Side-chain changes in an antibody Fv modelled against FlbD

A helix-borne glutamate, met by arginines from the binder, was the most distinctive residue of the site on the target, the flagellar protein FlbD from Actinomycetes. All structures and binding outcomes described here were predicted by computer, and none was measured.

Target sequence: MILVTRLNGPAFALNPDLVERADCTPDTVITLVDGTKYVIAESVPEFIELVRTYRASLISAAQRMEPTPEPVFDDDPDSDSADVTNVVPLHRKER

Starting antibody Fv: VH: QVQLQQSGPRLVRPSQTLSLTCAISGDSISSIYSRWSWIRQSPSRGLEWLGRTFVGFTVINYYAVSVKSRITVNPDTSRNQFTLQLNSVTPEDTALYYCARGDRVTPMANAFDYWGQGTLVTVSS VL: QSALTQPASVSGSPGQSITISCTGTSSDVGNLRGLSWYQQHPDKAPKVLLYDVSKRPSGVSSRFSGSKSGNTASLTISGLQAEDQADYHCSSLASSTSLVFGGGTKLTVL

Co-folded model of the target and the binder:
């Protein structure tokens, strides 16, 4: 999902995998594969860059996923690194 | 608490290049949710949007037609700042210059929600 | 010249309502896309007053209201107060790549 901006209204989430085309007429018009149309404030080059950044971020996130470590008895409770890490081994999360 | 802090010389001679810097705190120049603009204000023309930069994997810049042949806006991701360069200035370029953020994700997505303090630039010999 | 036309000045007395207009004079701005209003006190940067024609940011008084009809937007200030004395600017998208401001309106509170 990417955030795009209405001409008079809030941003909305768009699934870029459903986009058939983007046209400048002179506003940017997004046409979905089902024929639905949206007019957005972003230019066509800006829209392309949003889609590129989104897809690149998915690839980057997938590459940072680590294998789940094997269970170890008597785990060190200090391993809580507390906050979210984007590379959470889906290890035991202590508070 | 986004803050935009401007710096640069206040006096520029005709035919030289006007150069200003806008340092960003509380947000990132490379945020895909923000576009960064330069705007100037003079008594005769009021507020005048000059151009913007949008930083993704590539940089997308747009400039107002009135200055397009003379303007460059450069983001600097390592310093979290962006610059204005306006070439071949004349006294008509004397104005109060602002940098501003256009935030794409807030309800004010088509407005400028944070402004620098302004820099009065005088072009005279 | 700006493609968004505003009156140069408007005046009113405390307690009155006043209206400031912003008219798109070309095909690029006549639809008033992304229409916003800014208030600017002397020696200060502009501040967003209204966005999307009529919506108020948090902290902006309900005395400020906006509307649009055809190619003209209106900012209305009800219950005029001394601190409302300022410059008022409208802005609109001119294309997917550019934005323009109106010429500005000086509001004087008598």
């Amino acid at each position: 999902m990417i955030l795009v901006t209405r001409l008079n209204g809030p941003a909305f989430a768009l699934n870029p995998d459903l986009v058939e085309r983007a046209d400048c007429t002179p506003d940017t018009v997004i046409t979905l594969v089902d024929g639905t149309k949206y007019v957005i404030a972003e230019s066509v080059p800006e829209f392309i860059e949003l889609v590129r950044t989104y897809r690149a971020s998915l690839i980057s996130a997938a590459q940072r996923m680590e294998p789940t470590p094997e269970p170890v008895f008597d785990d060190d409770p200090d391993s809580d690194s507390a906050d979210v890490t984007n590379v959470v081994p889906l290890h035991r999360k202590e508070r | 608490q986004v803050q935009l802090q401007q710096s640069g010389p206040r006096l520029v001679r005709p035919s030289q290049t006007l150069s200003l810097t806008c340092a960003i705190s509380g947000d990132s120049i490379s945020s895909i949710y923000s576009r960064w603009s330069w705007i100037r204000q003079s008594p005769s023309r009021g507020l005048e949007w000059l151009g913007r930069t949008f930083v993704g994997f590539t940089v997308i810049n747009y400039y107002a037609v009135s200055v397009k042949s003379r303007i460059t806006v450069n983001p600097d991701t390592s310093r979290n700042q962006f610059t204005l360069q306006l070439n071949s200035v004349t006294p008509e370029d004397t104005a109060l210059y602002y940098c501003a953020r256009g935030d794409r994700v807030t309800p004010m997505a088509n407005a400028f929600d944070y402004w620098g303090q302004g820099t009065l630039v005088t072009v005279s010999s | 010249q700006s493609a968004l036309t505003q009156p140069a000045s408007v005046s009113g007395s405390p307690g009155q309502s006043i209206t400031i207009s912003c008219t798109g004079t070309s095909s690029d701005v006549g639809n008033l896309r992304g229409l916003s209003w800014y208030q600017q006190h002397p020696d200060k940067a502009p501040k967003v007053l209204l966005y999307d024609v009529s919506k108020r940011p948090s902290g902006v008084s309900s005395r400020f209201s906006g509307s649009k009809s055809g190619n003209t937007a209106s900012l209305t200030i009800s219950g005029l107060q001394a601190e409302d004395q300022a410059d008022y600017h409208c802005s609109s998208l001119a294309s997917s790549t550019s934005l323009v401001f109106g010429g500005g309106t000086k509001l004087t509170v008598l």

Numbering is sequential along each chain and follows no antibody scheme. Binder residues carry the prefix VH or VL, and unprefixed residues belong to the target. In the starting design, the glutamate, E46, formed salt bridges with VH R35 and VH R52, while hydrophobic VH side chains lay along the same helix. CDR-H3 and the VL loops reached the stretch from L3 to G9. Each variant was built on, and compared with, the best design up to that point, called the working design.

The combined effect of VH F54M, VH T58I and VL R33K on predicted binding was positive. In CDR-H2, the methionine kept the phenylalanine's contacts with E46 and E49 but not L50, and the isoleucine, lacking a hydroxyl, held E49 through its backbone alone. In CDR-L1, the lysine preserved the salt bridge to D27. Elsewhere, VH Y33 took over from VH R104 in hydrogen bonding to the L3 backbone and packing against L50. No single change could be credited, and all three entered the working design.

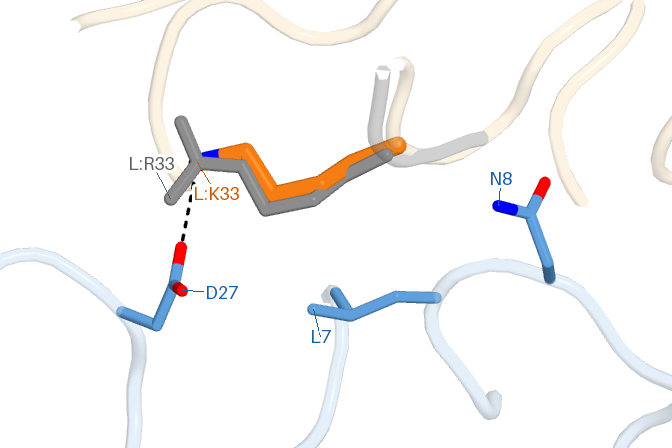
VL R33K is shown near target L7, N8 and D27, with the old side chain in gray, the new one in orange and target residues in blue. Here and below, any dashes link polar atoms that lie close in one sampled model; a bond that most other predictions lack is treated as absent in the text.

Bearing VH I60L, the binder was predicted to bind with about the same strength. Both isomers rested against P45, E46 and E49, suggesting that this CDR-H2 position tolerated either branching pattern. The isoleucine was retained.

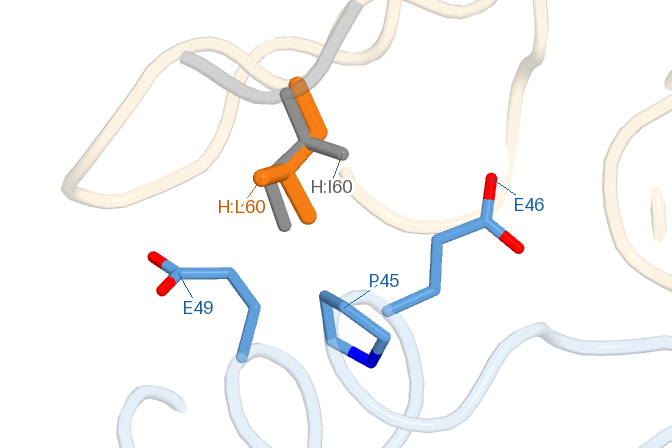
VH I60L is shown beside target P45, E46 and E49.

The variant with VH M54F and VH A109G underperformed the working design in predicted binding. The restored phenylalanine regained L50, while VH Y33 lost both that contact and its hydrogen bond to L3, so the rings may have competed for space. In CDR-H3, removing the alanine methyl group left little contact with T5. Either change could have been responsible, and neither was kept.

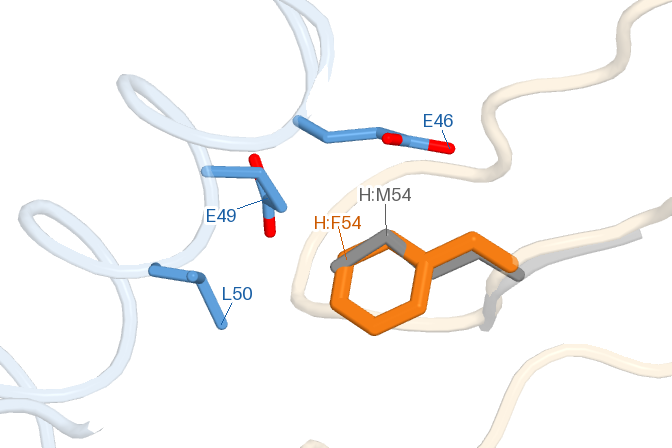
VH M54F is shown with target E46, E49 and L50.

The effect of VH Y33F on modelled binding was negative. The CDR-H1 tyrosine had hydrogen bonded to the L3 backbone and packed against L3 and L50, whereas phenylalanine only grazed L3. VH R104 picked up the hydrogen bond and the L50 contact, but the backbones of VL L32 and VL L35 lost their bonds to N8. The hydroxyl appeared to anchor the ring, and the tyrosine stayed.

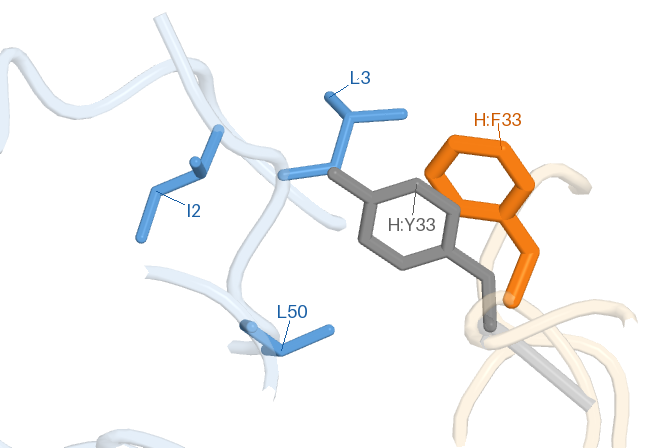
VH Y33F is shown near target I2, L3 and L50.

With VL S96T, the binder's computed affinity was essentially unchanged. Threonine kept the CDR-L3 serine's contact with S43 and, being larger by a methyl group, also reached D27. The added contact brought no evident benefit, and the change was not adopted.

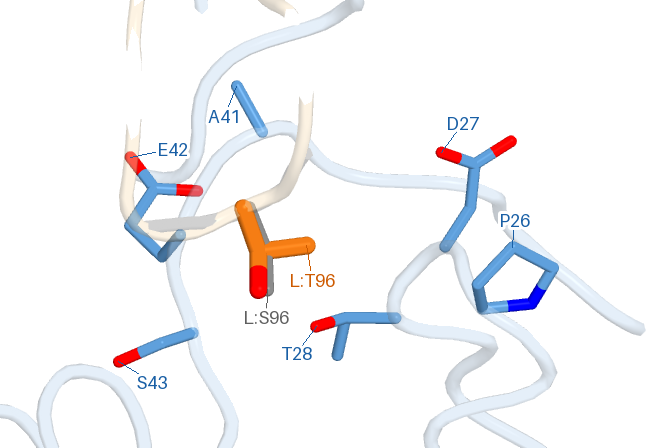
VL S96T is shown among target residues including D27, E42 and S43.

The variant combining VH F57Y and VL K33Q fell short of the working design in predicted binding. The CDR-H2 tyrosine kept the ring's packing against target R52 and A56 and added T53. The neutral glutamine gave up the salt bridge to D27 and hydrogen bonded to N8, which lost contacts with other VL residues. Loss of the charge pair was a plausible cause, though it was not isolated, and both changes were dropped.

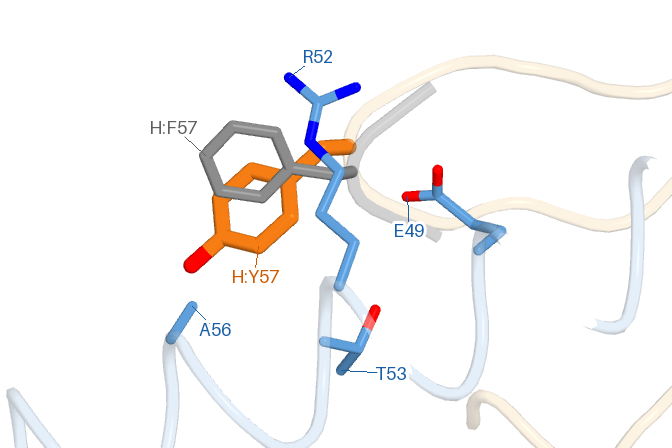
VH F57Y is shown with target E49, R52, T53 and A56.

The joint effect of VH R35H and VL D52Q on predicted binding was strongly negative. The CDR-H1 arginine had paired with E46, and the CDR-L2 aspartate had lain against N8 and G9, hydrogen bonding to the G9 backbone. The variant could not be placed reliably on the target, so its new contacts were unknown. The working design stood.

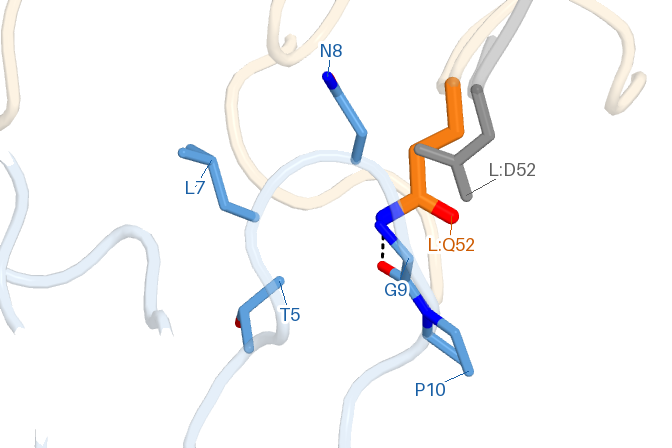
VL D52Q is shown near target T5, L7, N8, G9 and P10.

Carrying VH I32V, the binder was expected to bind more strongly. This CDR-H1 residue packed against L50 and T53 both before and after, so the contacts did not explain the gain. Valine may have fitted the helix surface more easily, being one carbon smaller but still beta-branched. The change was carried forward.

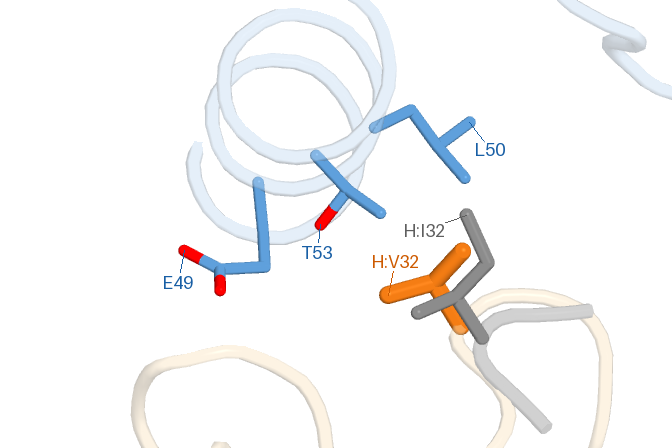
VH I32V is shown beside target E49, L50 and T53.

The variant with VH V32L and VL S96T greatly underperformed the working design in modelled binding. Leucine still met L50 and T53, and threonine again added D27. However, VH N110 lost its hydrogen bonds to the backbone of R6 and L7, and VL L32 lost its bond to N8. Because VL S96T alone had been neutral earlier, the leucine was the likelier cause, perhaps because its shape shifted the binder away from that loop. Neither change was kept.

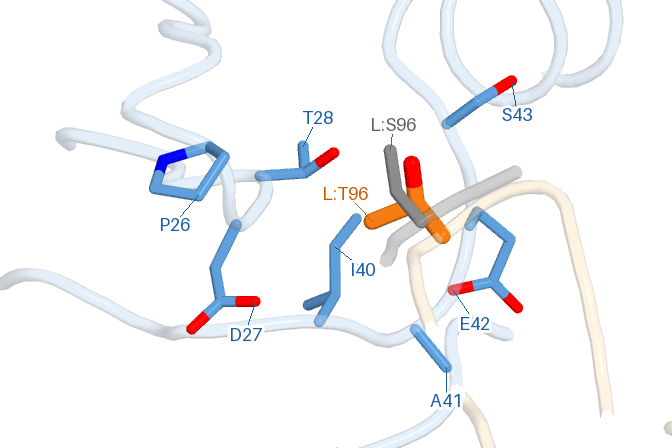
VL S96T is shown with nearby target residues including D27, I40 and S43.

Together, VH S34R and VH V105T had a positive effect on predicted binding. Neither serine nor arginine at the CDR-H1 position made lasting contact with the target, and the CDR-H3 threonine lay against L3 as the similarly shaped valine had. The contacts left the gain unexplained, although extra positive charge might have suited this acidic site. Both changes joined the working design.

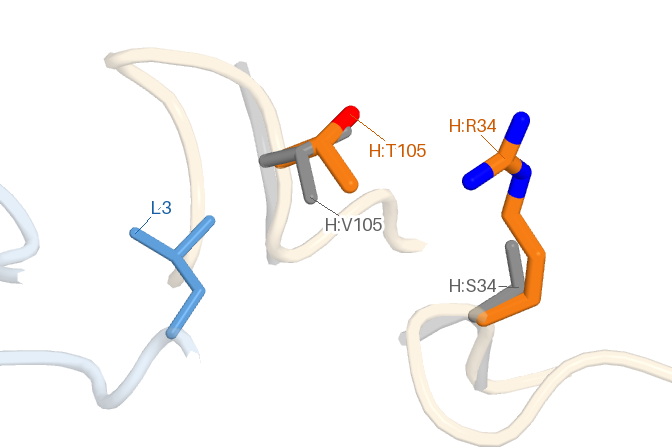
VH V105T and VH S34R are shown with target L3.

Bearing VH Y33I and VL G34T, the binder was predicted to bind far less strongly. Isoleucine kept none of the tyrosine's contacts with L3 and L50. In CDR-L1, threonine packed against L7 but lost the glycine's main-chain hydrogen bond to it, possibly because that bond relied on a conformation easier for glycine. Contacts from VH A109 to T5 and from VH N110 to R6 also disappeared. The effects could not be separated, and both changes were discarded.

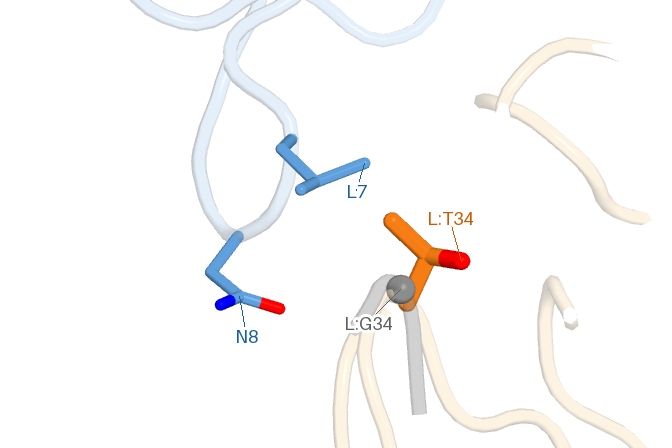
VL G34T is shown beside target L7 and N8.

The VL N31G variant paralleled the working design in computed binding. The asparagine had made no persistent target contact, and the glycine only brushed N8, consistent with a peripheral position in CDR-L1. The asparagine remained.

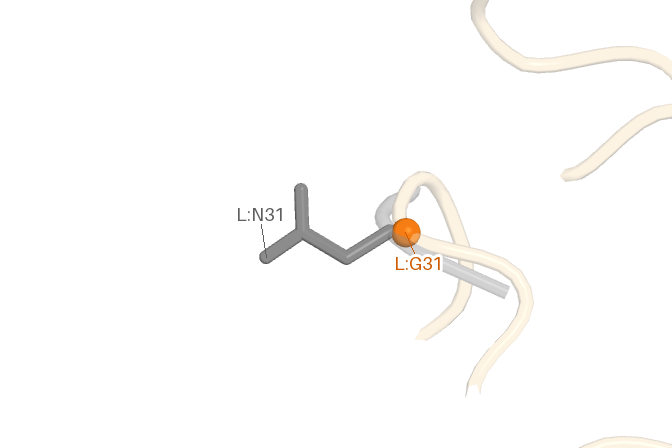
VL N31G is shown with no target residue close enough to be drawn.

The combined effect of VH R52F, VH T105W and VL N31T on predicted binding was large and negative. In CDR-H2, phenylalanine touched E46 but could not replace the arginine's salt bridge, and the framework residue VH Y62 lost its hydrogen bond to S43 and its packing on E46. The bulky tryptophan stayed on L3, while the VL threonine scarcely reached N8. Placing a nonpolar ring beside a carboxylate may have been costly, but the other changes could also have contributed. None was adopted.

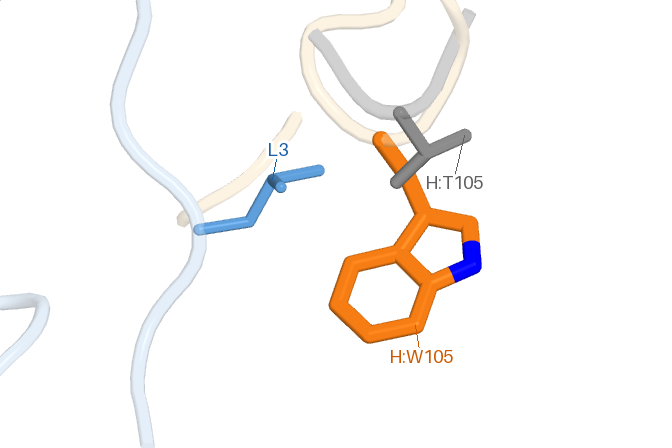
VH T105W is shown next to target L3.

With VH R35H alone, the binder was expected to bind much less strongly. Histidine, shorter than arginine and mostly uncharged at neutral pH, lost the salt bridge to E46 and found no stable contact in its place. VH R104 switched its salt bridge from E42 to E46, which evidently did not compensate. This change could therefore have sufficed for the earlier loss alongside VL D52Q, whose own effect remained unknown. The arginine was retained.

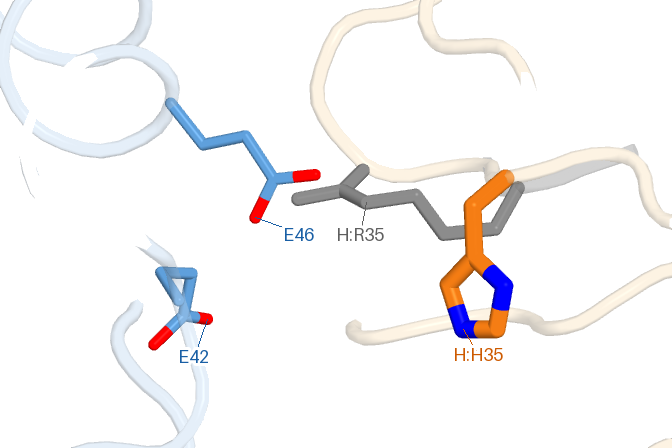
VH R35H is shown with target E42 and E46.

The VH G102I variant outperformed the working design in predicted binding. Neither residue at this CDR-H3 position engaged the target consistently, but VH R35 now packed against E46 in addition to forming its salt bridge. The isoleucine may have acted indirectly, stiffening the loop or supporting the arginine. It was kept.

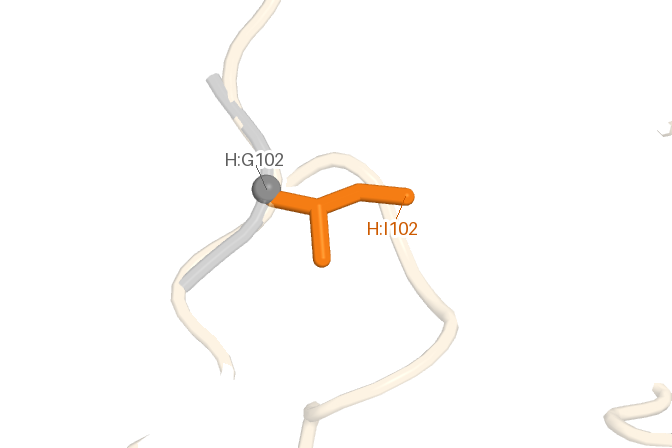
VH G102I is shown without target residues, as none lay near enough to be drawn.

The best design overall carried VH I32V, VH S34R, VH F54M, VH T58I, VH G102I, VH V105T and VL R33K. It was predicted to bind far better than the starting design, and its interface was modelled with confidence.

Final sequence: VH: QVQLQQSGPRLVRPSQTLSLTCAISGDSISSVYRRWSWIRQSPSRGLEWLGRTMVGFIVINYYAVSVKSRITVNPDTSRNQFTLQLNSVTPEDTALYYCARIDRTTPMANAFDYWGQGTLVTVSS VL: QSALTQPASVSGSPGQSITISCTGTSSDVGNLKGLSWYQQHPDKAPKVLLYDVSKRPSGVSSRFSGSKSGNTASLTISGLQAEDQADYHCSSLASSTSLVFGGGTKLTVL

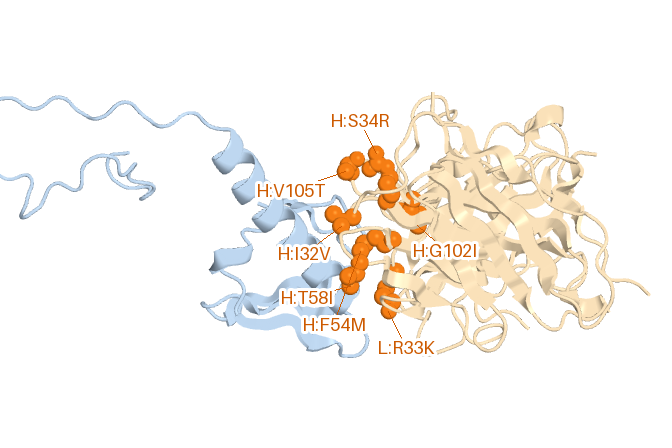
The whole final complex is shown with the target in pale blue, the binder in pale orange and the side chains that differ from the start as orange spheres.

Taken together, the predictions favored a binder that met the target's acidic residues with long, positively charged side chains: VH R35 and VH R52 at E46, VH R104 at E42, and VL K33 at D27. The evidence was firmest for VH R35, the only one of these changed in isolation. They also favored tyrosine at VH 33, bonded to the L3 backbone, and a compact valine at VH 32 against L50 and T53. VH M54, VH F57 and either isoleucine or leucine at VH 60 covered the helix, and isoleucine was preferred to glycine at VH 102, away from direct contact.

The predictions disfavored removing a positive charge from beside E46 or the hydroxyl from VH Y33 and, less certainly, placing leucine at VH 32 or threonine at VL 34. Several poorer variants lost hydrogen bonds to the target loop from R6 to G9, even when the change lay elsewhere. The favored designs held that loop with VH N110, VL D52 and the CDR-L1 backbone around VL G34, while keeping the charge pairs intact.